# A nanobody against a FeoA-like domain

The binder covers a patch of strands and neighbouring helices on its target, a ferrous iron transporter FeoA-like domain-containing protein from Thermodesulfobacteriota. All structures and outcomes here are computed, not measured.

Target: MENTHHQHLPPAFPLAMATEGESVRIVSLRQGRKIQEKLLSMGIKVNDKIEVIHRQGKGAILIAKGSNRYAFGGGMALKIEVTREN

Starting nanobody: QVQLQESGGGLVQPGGSLRLSCAASGLGGSIYFMGWFRQAPGKEREFVAMINDSGDFTDYADSVKGRFTISRDNGKNTVYLQMDSLKPEDTAVYYCAAFLVIDGSSPPVEDTQSWGQGTQVTVSS

Numbering runs sequentially along each chain, not by an antibody scheme. Each trial mutates the binder and is compared with the best design so far, initially the starting nanobody.

## Trial 1: F to H at position 57

Problem: Is this mutation predicted to be affinity-enhancing, affinity-reducing or affinity-neutral?

Solution: Affinity-reducing, by prediction. The binder's F57, in CDR2, packs against the target's I53 and H54. With histidine, the binder cannot be placed reliably. A smaller, more polar ring probably suits this patch less well.

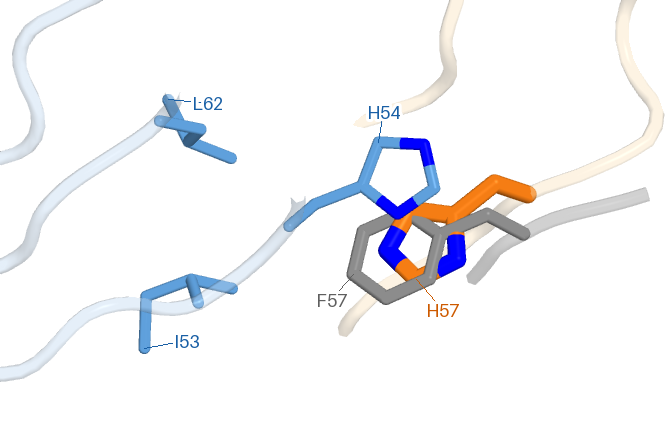
F to H at position 57 beside the target's I53, H54 and L62, with the old side chain gray, the new one orange and target residues blue. Here and below, any dashes link polar atoms that lie close in one sampled model; only those that persist from model to model count as bonds in the text.

## Trial 2: F to I at position 33

Problem: Is this variant expected to hold the target more tightly?

Solution: Seemingly not; its predicted grip loosens. In CDR1, F33 rests against the target's H54, L62 and A71, while isoleucine yields no dependable pose. Both are hydrophobic, so the ring's broad, flat shape may be what matters.

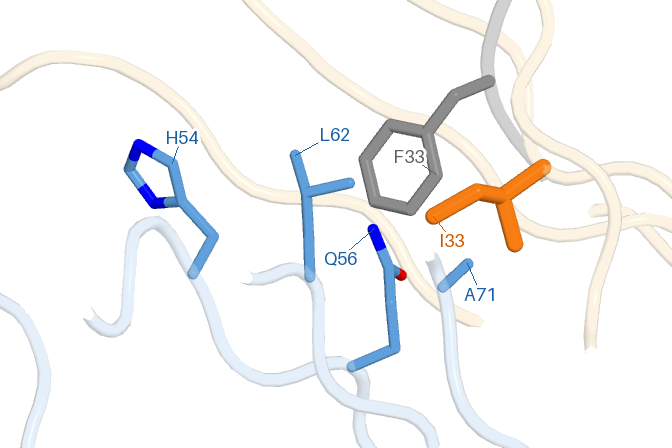
F to I at position 33, near the target's H54, L62 and A71.

## Trial 3: D to G at position 59, F to R at position 99

Problem: How would this pair change predicted engagement?

Solution: It greatly weakens modelled engagement, and the pose becomes uncertain. The target's R69 originally forms a salt bridge with D59 in CDR2 and packs against F99 in CDR3. Removing an acid and adding a positive charge nearby could repel R69, but neither mutation is tested alone.

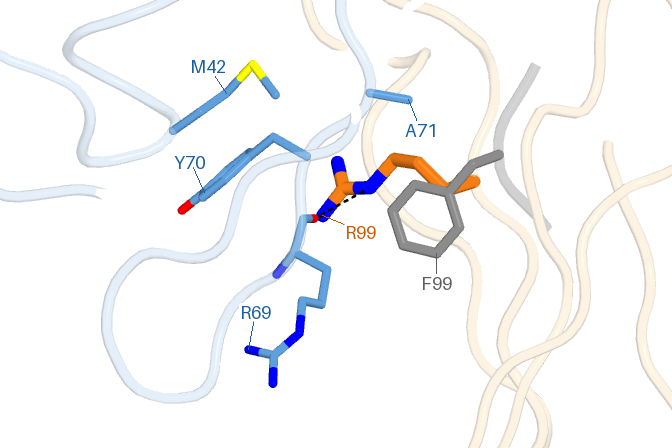
F to R at position 99, near the target's R69, Y70 and A71.

## Trial 4: N to V at position 52

Problem: Which affinity category is predicted for this mutation?

Solution: Affinity-neutral, in the model. N52 in CDR2 hydrogen-bonds to the target's Q56, which valine only grazes. New packing elsewhere, including the binder's I102 on the target's Y70, may compensate. Asparagine stays.

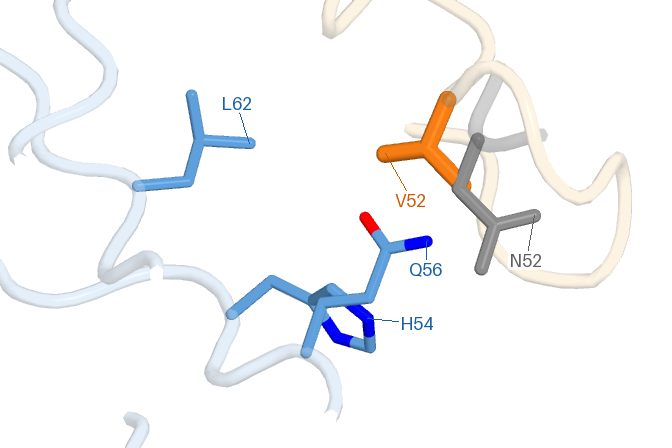
N to V at position 52, near the target's H54, Q56 and L62.

## Trial 5: N to D at position 52, D to Y at position 103

Problem: Is this variant predicted to hold on more tightly?

Solution: Seemingly not; its computed grip loosens greatly, with no reliable pose. N52 bonds to the target's Q56, whereas D103 in CDR3 has no steady partner. A second acid beside the binder's D53 could be costly, as could the bulky tyrosine; their effects cannot be separated.

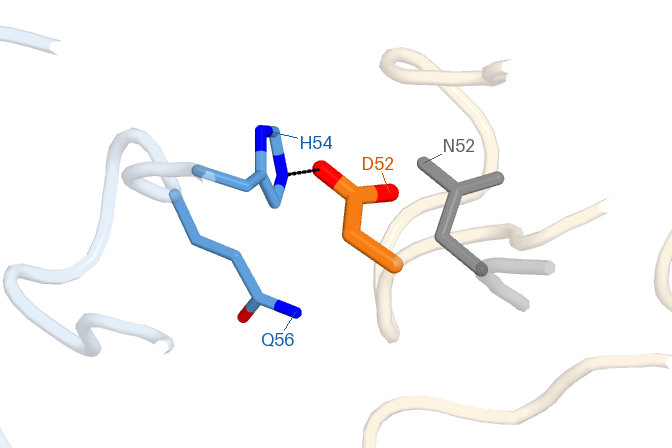
N to D at position 52, near the target's H54 and Q56.

## Trial 6: F to I at position 33, S to L at position 105

Problem: How would these mutations change modelled engagement?

Solution: They weaken predicted engagement. The ring against the target's H54, L62 and A71 is gone, and the pose is again uncertain. S105 in CDR3 has no lasting contact, and leucine there does not rescue the loss seen with I33 alone.

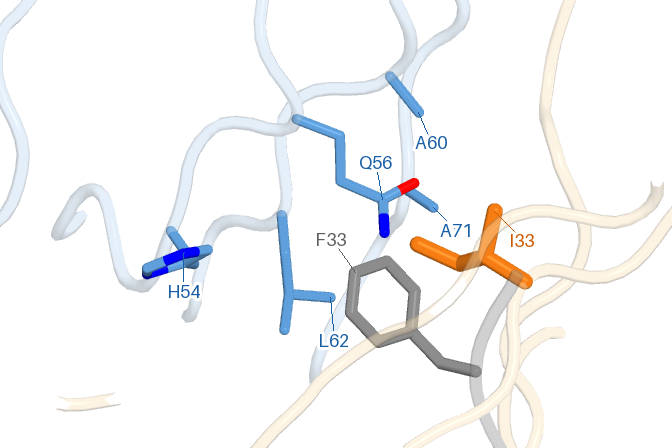
F to I at position 33, among the target's H54, Q56, L62 and A71.

## Trial 7: Y to L at position 32

Problem: Should this mutation enhance, reduce or preserve predicted affinity?

Solution: The prediction is affinity-neutral. Y32 in CDR1 lies against the target's Q56 and A60; leucine merely brushes A60, while the binder's V109 gains contact with the target's I35. The ring seems dispensable, but Y32 stays.

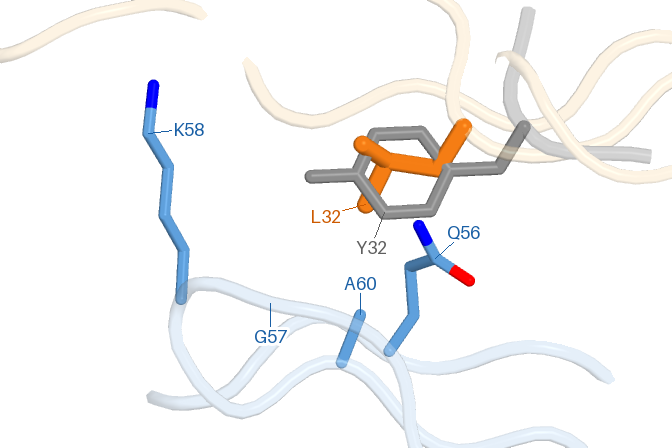
Y to L at position 32, near the target's Q56 and A60.

## Trial 8: F to Y at position 33

Problem: Is a tighter hold expected from this variant?

Solution: Seemingly yes; its predicted grip tightens. Tyrosine keeps the packing on the target's H54, L62 and A71 and adds a hydrogen bond to H54, a plausible source of the gain. Elsewhere, the binder's I102 meets the target's Y70 and its D59 loses the salt bridge. Y33 is carried forward.

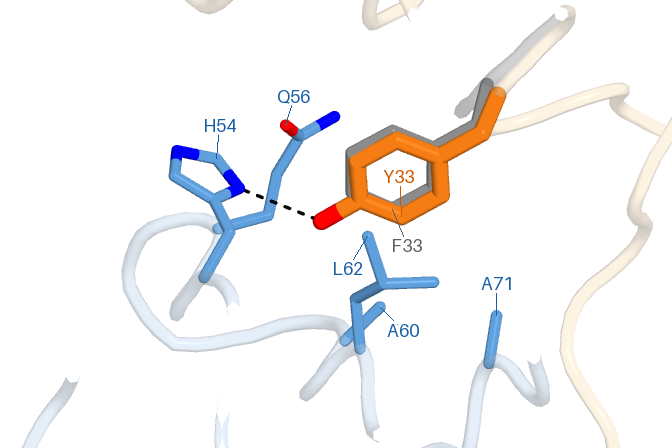
F to Y at position 33, near the target's H54, L62 and A71.

## Trial 9: F to Y at position 57

Problem: What would this mutation do to predicted engagement?

Solution: It weakens computed engagement. Either ring packs on the target's H54, but the hydroxyl gains no hydrogen bond. Contacts also shift in CDR3, leaving the cause unclear. Together with histidine, this suggests a preference for a nonpolar ring, and F57 stays.

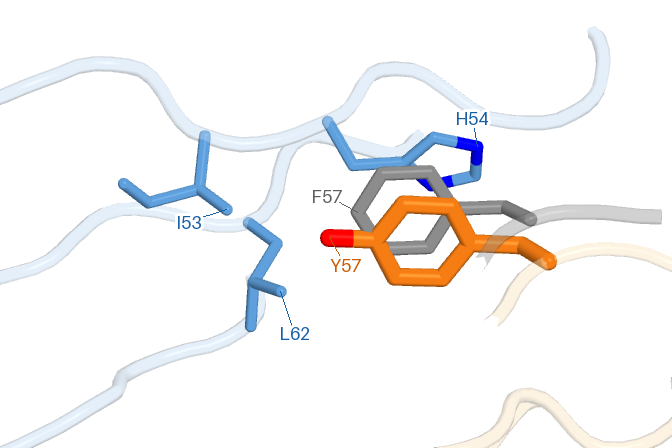
F to Y at position 57, near the target's I53, H54 and L62.

## Trial 10: D to M at position 103

Problem: How would you categorise this mutation's predicted effect on affinity?

Solution: As affinity-neutral in the model. D103 hardly reaches the target's M76, whereas methionine packs against its K58. The binder's D53 meanwhile loses its hydrogen bond to the target's Q56, so gains and losses may cancel. D103 stays.

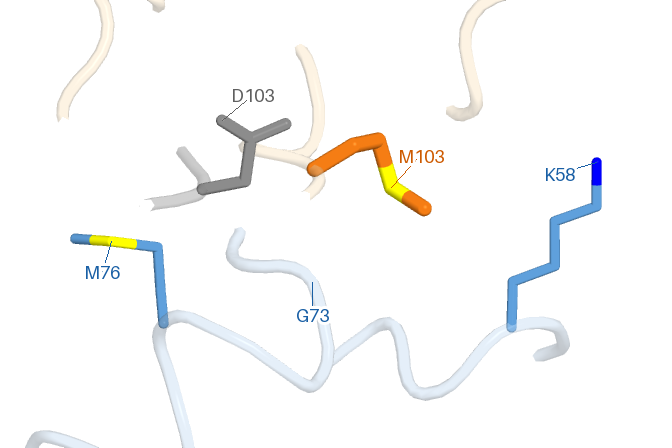
D to M at position 103, near the target's K58, G73 and M76.

## Trial 11: F to L at position 99, V to P at position 101

Problem: Does the model give this variant a tighter hold?

Solution: Seemingly yes; its predicted grip is far tighter. In CDR3, L99 keeps contact with the target's R69 and adds Y70. V101 packs on the target's F72, yet P101 only skims A71, F72 and G73. Proline may stiffen the loop in a useful shape, though this trial cannot divide the credit. Both mutations are carried forward.

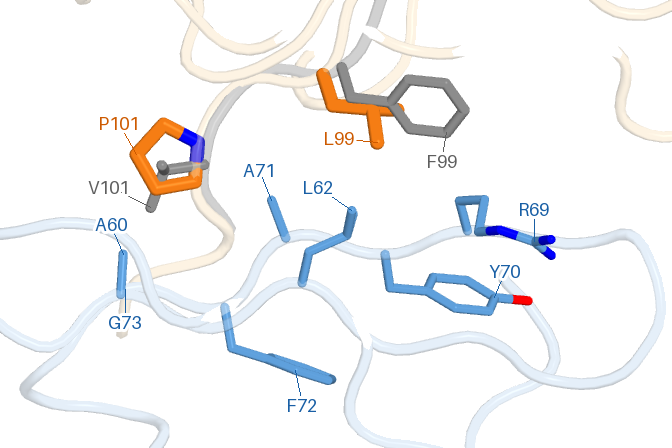
F to L at position 99 and V to P at position 101, along the target's R69 to G73.

## Trial 12: D to S at position 56, P to G at position 101

Problem: How would this pair alter predicted engagement?

Solution: It greatly weakens modelled engagement. Neither residue at CDR2 position 56 steadily touches the target, and G101 loses proline's light contacts. The pose shifts, and the binder's M50 and L99 leave the target's R69. Flexible glycine may unsettle CDR3, although serine could contribute. Both are discarded.

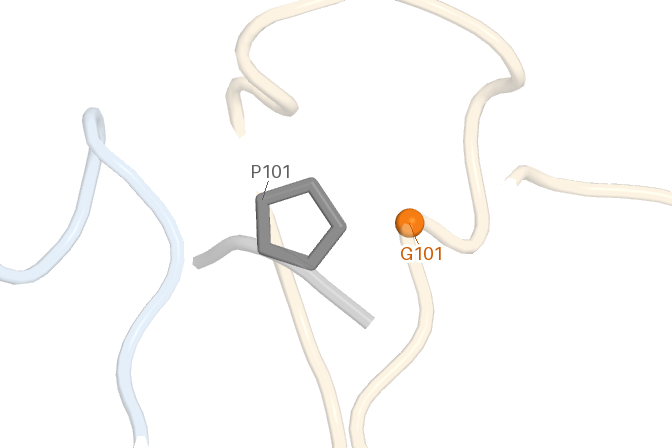
P to G at position 101, with the old binder laid onto the new pose and no target residue close enough to draw.

## Trial 13: I to L at position 102, E to D at position 110

Problem: Is this pair predicted to enhance, reduce or preserve affinity?

Solution: It is affinity-neutral by prediction. At CDR3 position 102, leucine trades the target's Y70 for L39 and M76, keeping F72 and the backbone hydrogen bonds to A71 and G73. Those bonds need no particular side chain, which may explain the tolerance. The shorter D110 loses a faint contact with the target's K38. Neither is kept.

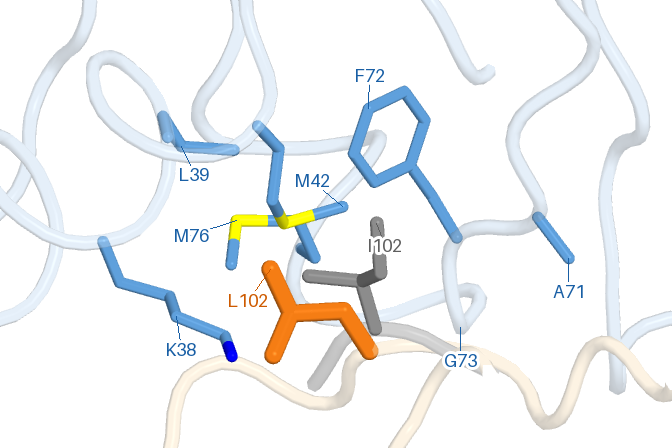
I to L at position 102, near the target's L39, F72 and M76.

## Trial 14: L to I at position 100

Problem: Would this variant be expected to hold more tightly?

Solution: Seemingly not; its predicted grip stays similar. Both isomers at this CDR3 position scarcely touch the target's A71, so their branching probably matters little. L100 stays.

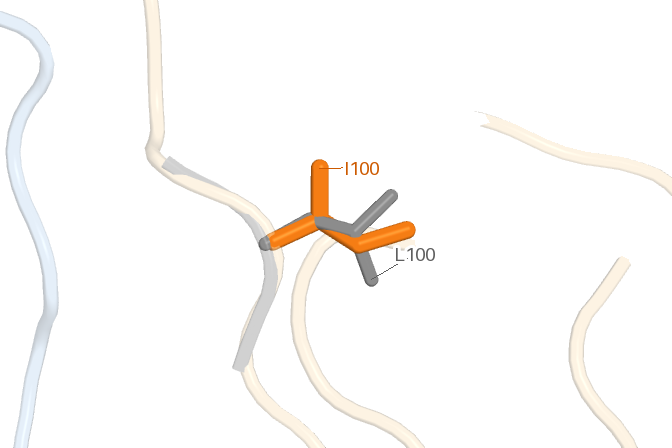
L to I at position 100, with no target residue close enough to draw.

## Trial 15: L to F at position 99

Problem: How would this mutation affect modelled engagement?

Solution: It strengthens predicted engagement. Phenylalanine gives up the target's Y70 but still packs on R69, and the binder's I102 gains packing on the target's A71. An aromatic face may suit arginine's flat, charged group better. F99 is carried forward, and this reversal points to P101 as the source of the gain in trial 11.

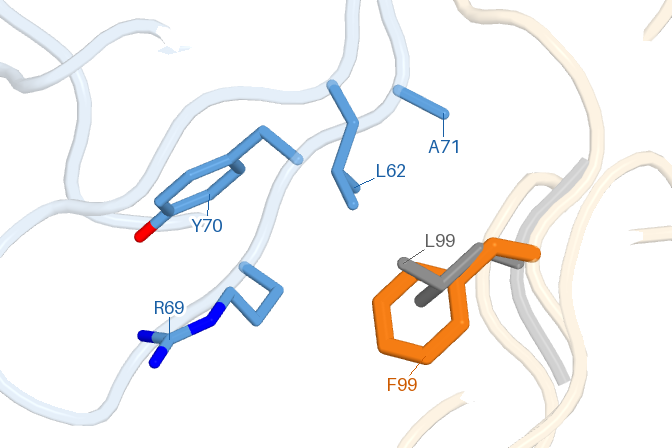
L to F at position 99, near the target's R69, Y70 and A71.

## Trial 16: P to L at position 107

Problem: Which predicted affinity category fits this mutation?

Solution: Affinity-neutral, as computed. Neither residue at this CDR3 position holds a steady contact in the current pose, and the binder's D103 stops packing on the target's G73 without evident cost. P107 stays.

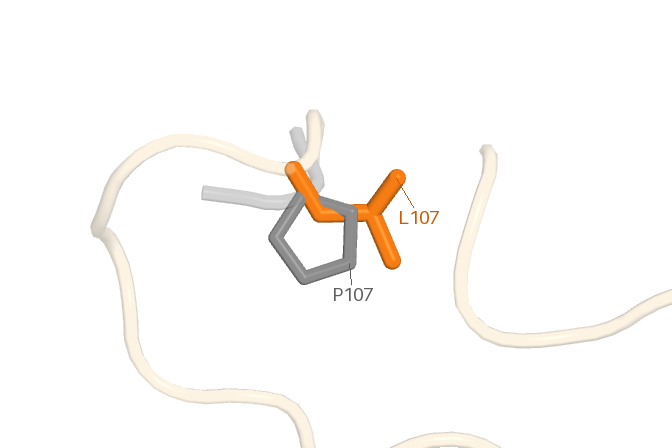
P to L at position 107, with no target residue close enough to draw.

## Trial 17: Y to M at position 32, P to L at position 107

Problem: Is this variant predicted to grip more tightly?

Solution: Seemingly not; its modelled grip stays similar. Methionine covers the target's Q56 and A60 as tyrosine does, again suggesting that no ring is needed, and L107 still finds no lasting partner. Neither is kept.

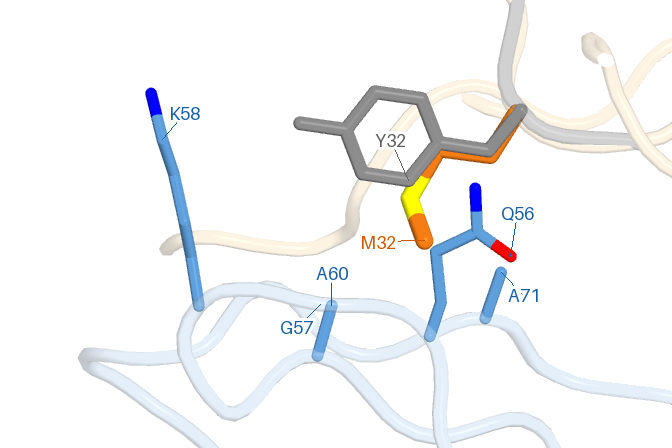
Y to M at position 32, near the target's Q56 and A60.

## The best design

The design from trial 15 is best overall, with a confidently modelled interface and far better predicted binding than the start. It differs by two mutations: F to Y at position 33 and V to P at position 101.

Final nanobody: QVQLQESGGGLVQPGGSLRLSCAASGLGGSIYYMGWFRQAPGKEREFVAMINDSGDFTDYADSVKGRFTISRDNGKNTVYLQMDSLKPEDTAVYYCAAFLPIDGSSPPVEDTQSWGQGTQVTVSS

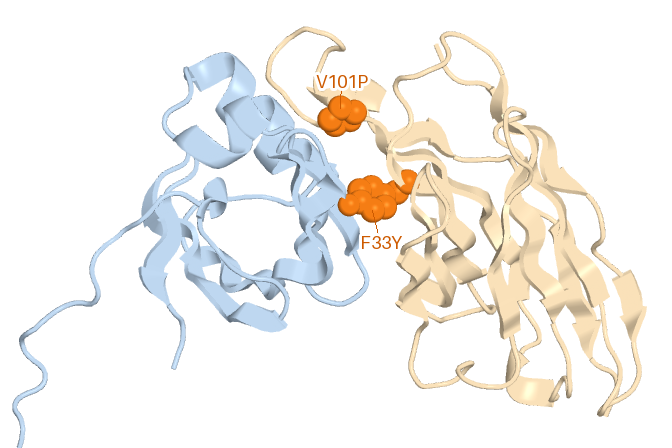
The whole final complex, with the target pale blue, the binder pale orange and side chains that differ from the start as orange spheres.

## What this target wants

The predictions favor three aromatic binder residues: Y33 to pack on and hydrogen-bond to the target's H54, nonpolar F57 against its I53, H54 and L62, and F99 against its R69. The binder's F37, F47 and M50 also surround that arginine.

In CDR3, they favor proline at 101, probably for loop shape, followed by a hydrophobic residue at 102 whose backbone bonds to the target's A71 and G73. The binder's V109 covers the target's helix from I35 to M42, and its E110 pairs with the target's K38. Binder positions 32, 100 and 107 tolerate the substitutions tried, as do 52 with valine and 103 with methionine.

The predictions argue against isoleucine at binder position 33, histidine or tyrosine at 57, and leucine in place of F99. They also disfavor G59 with R99, D52 with Y103, and S56 with G101, each judged only as a pair.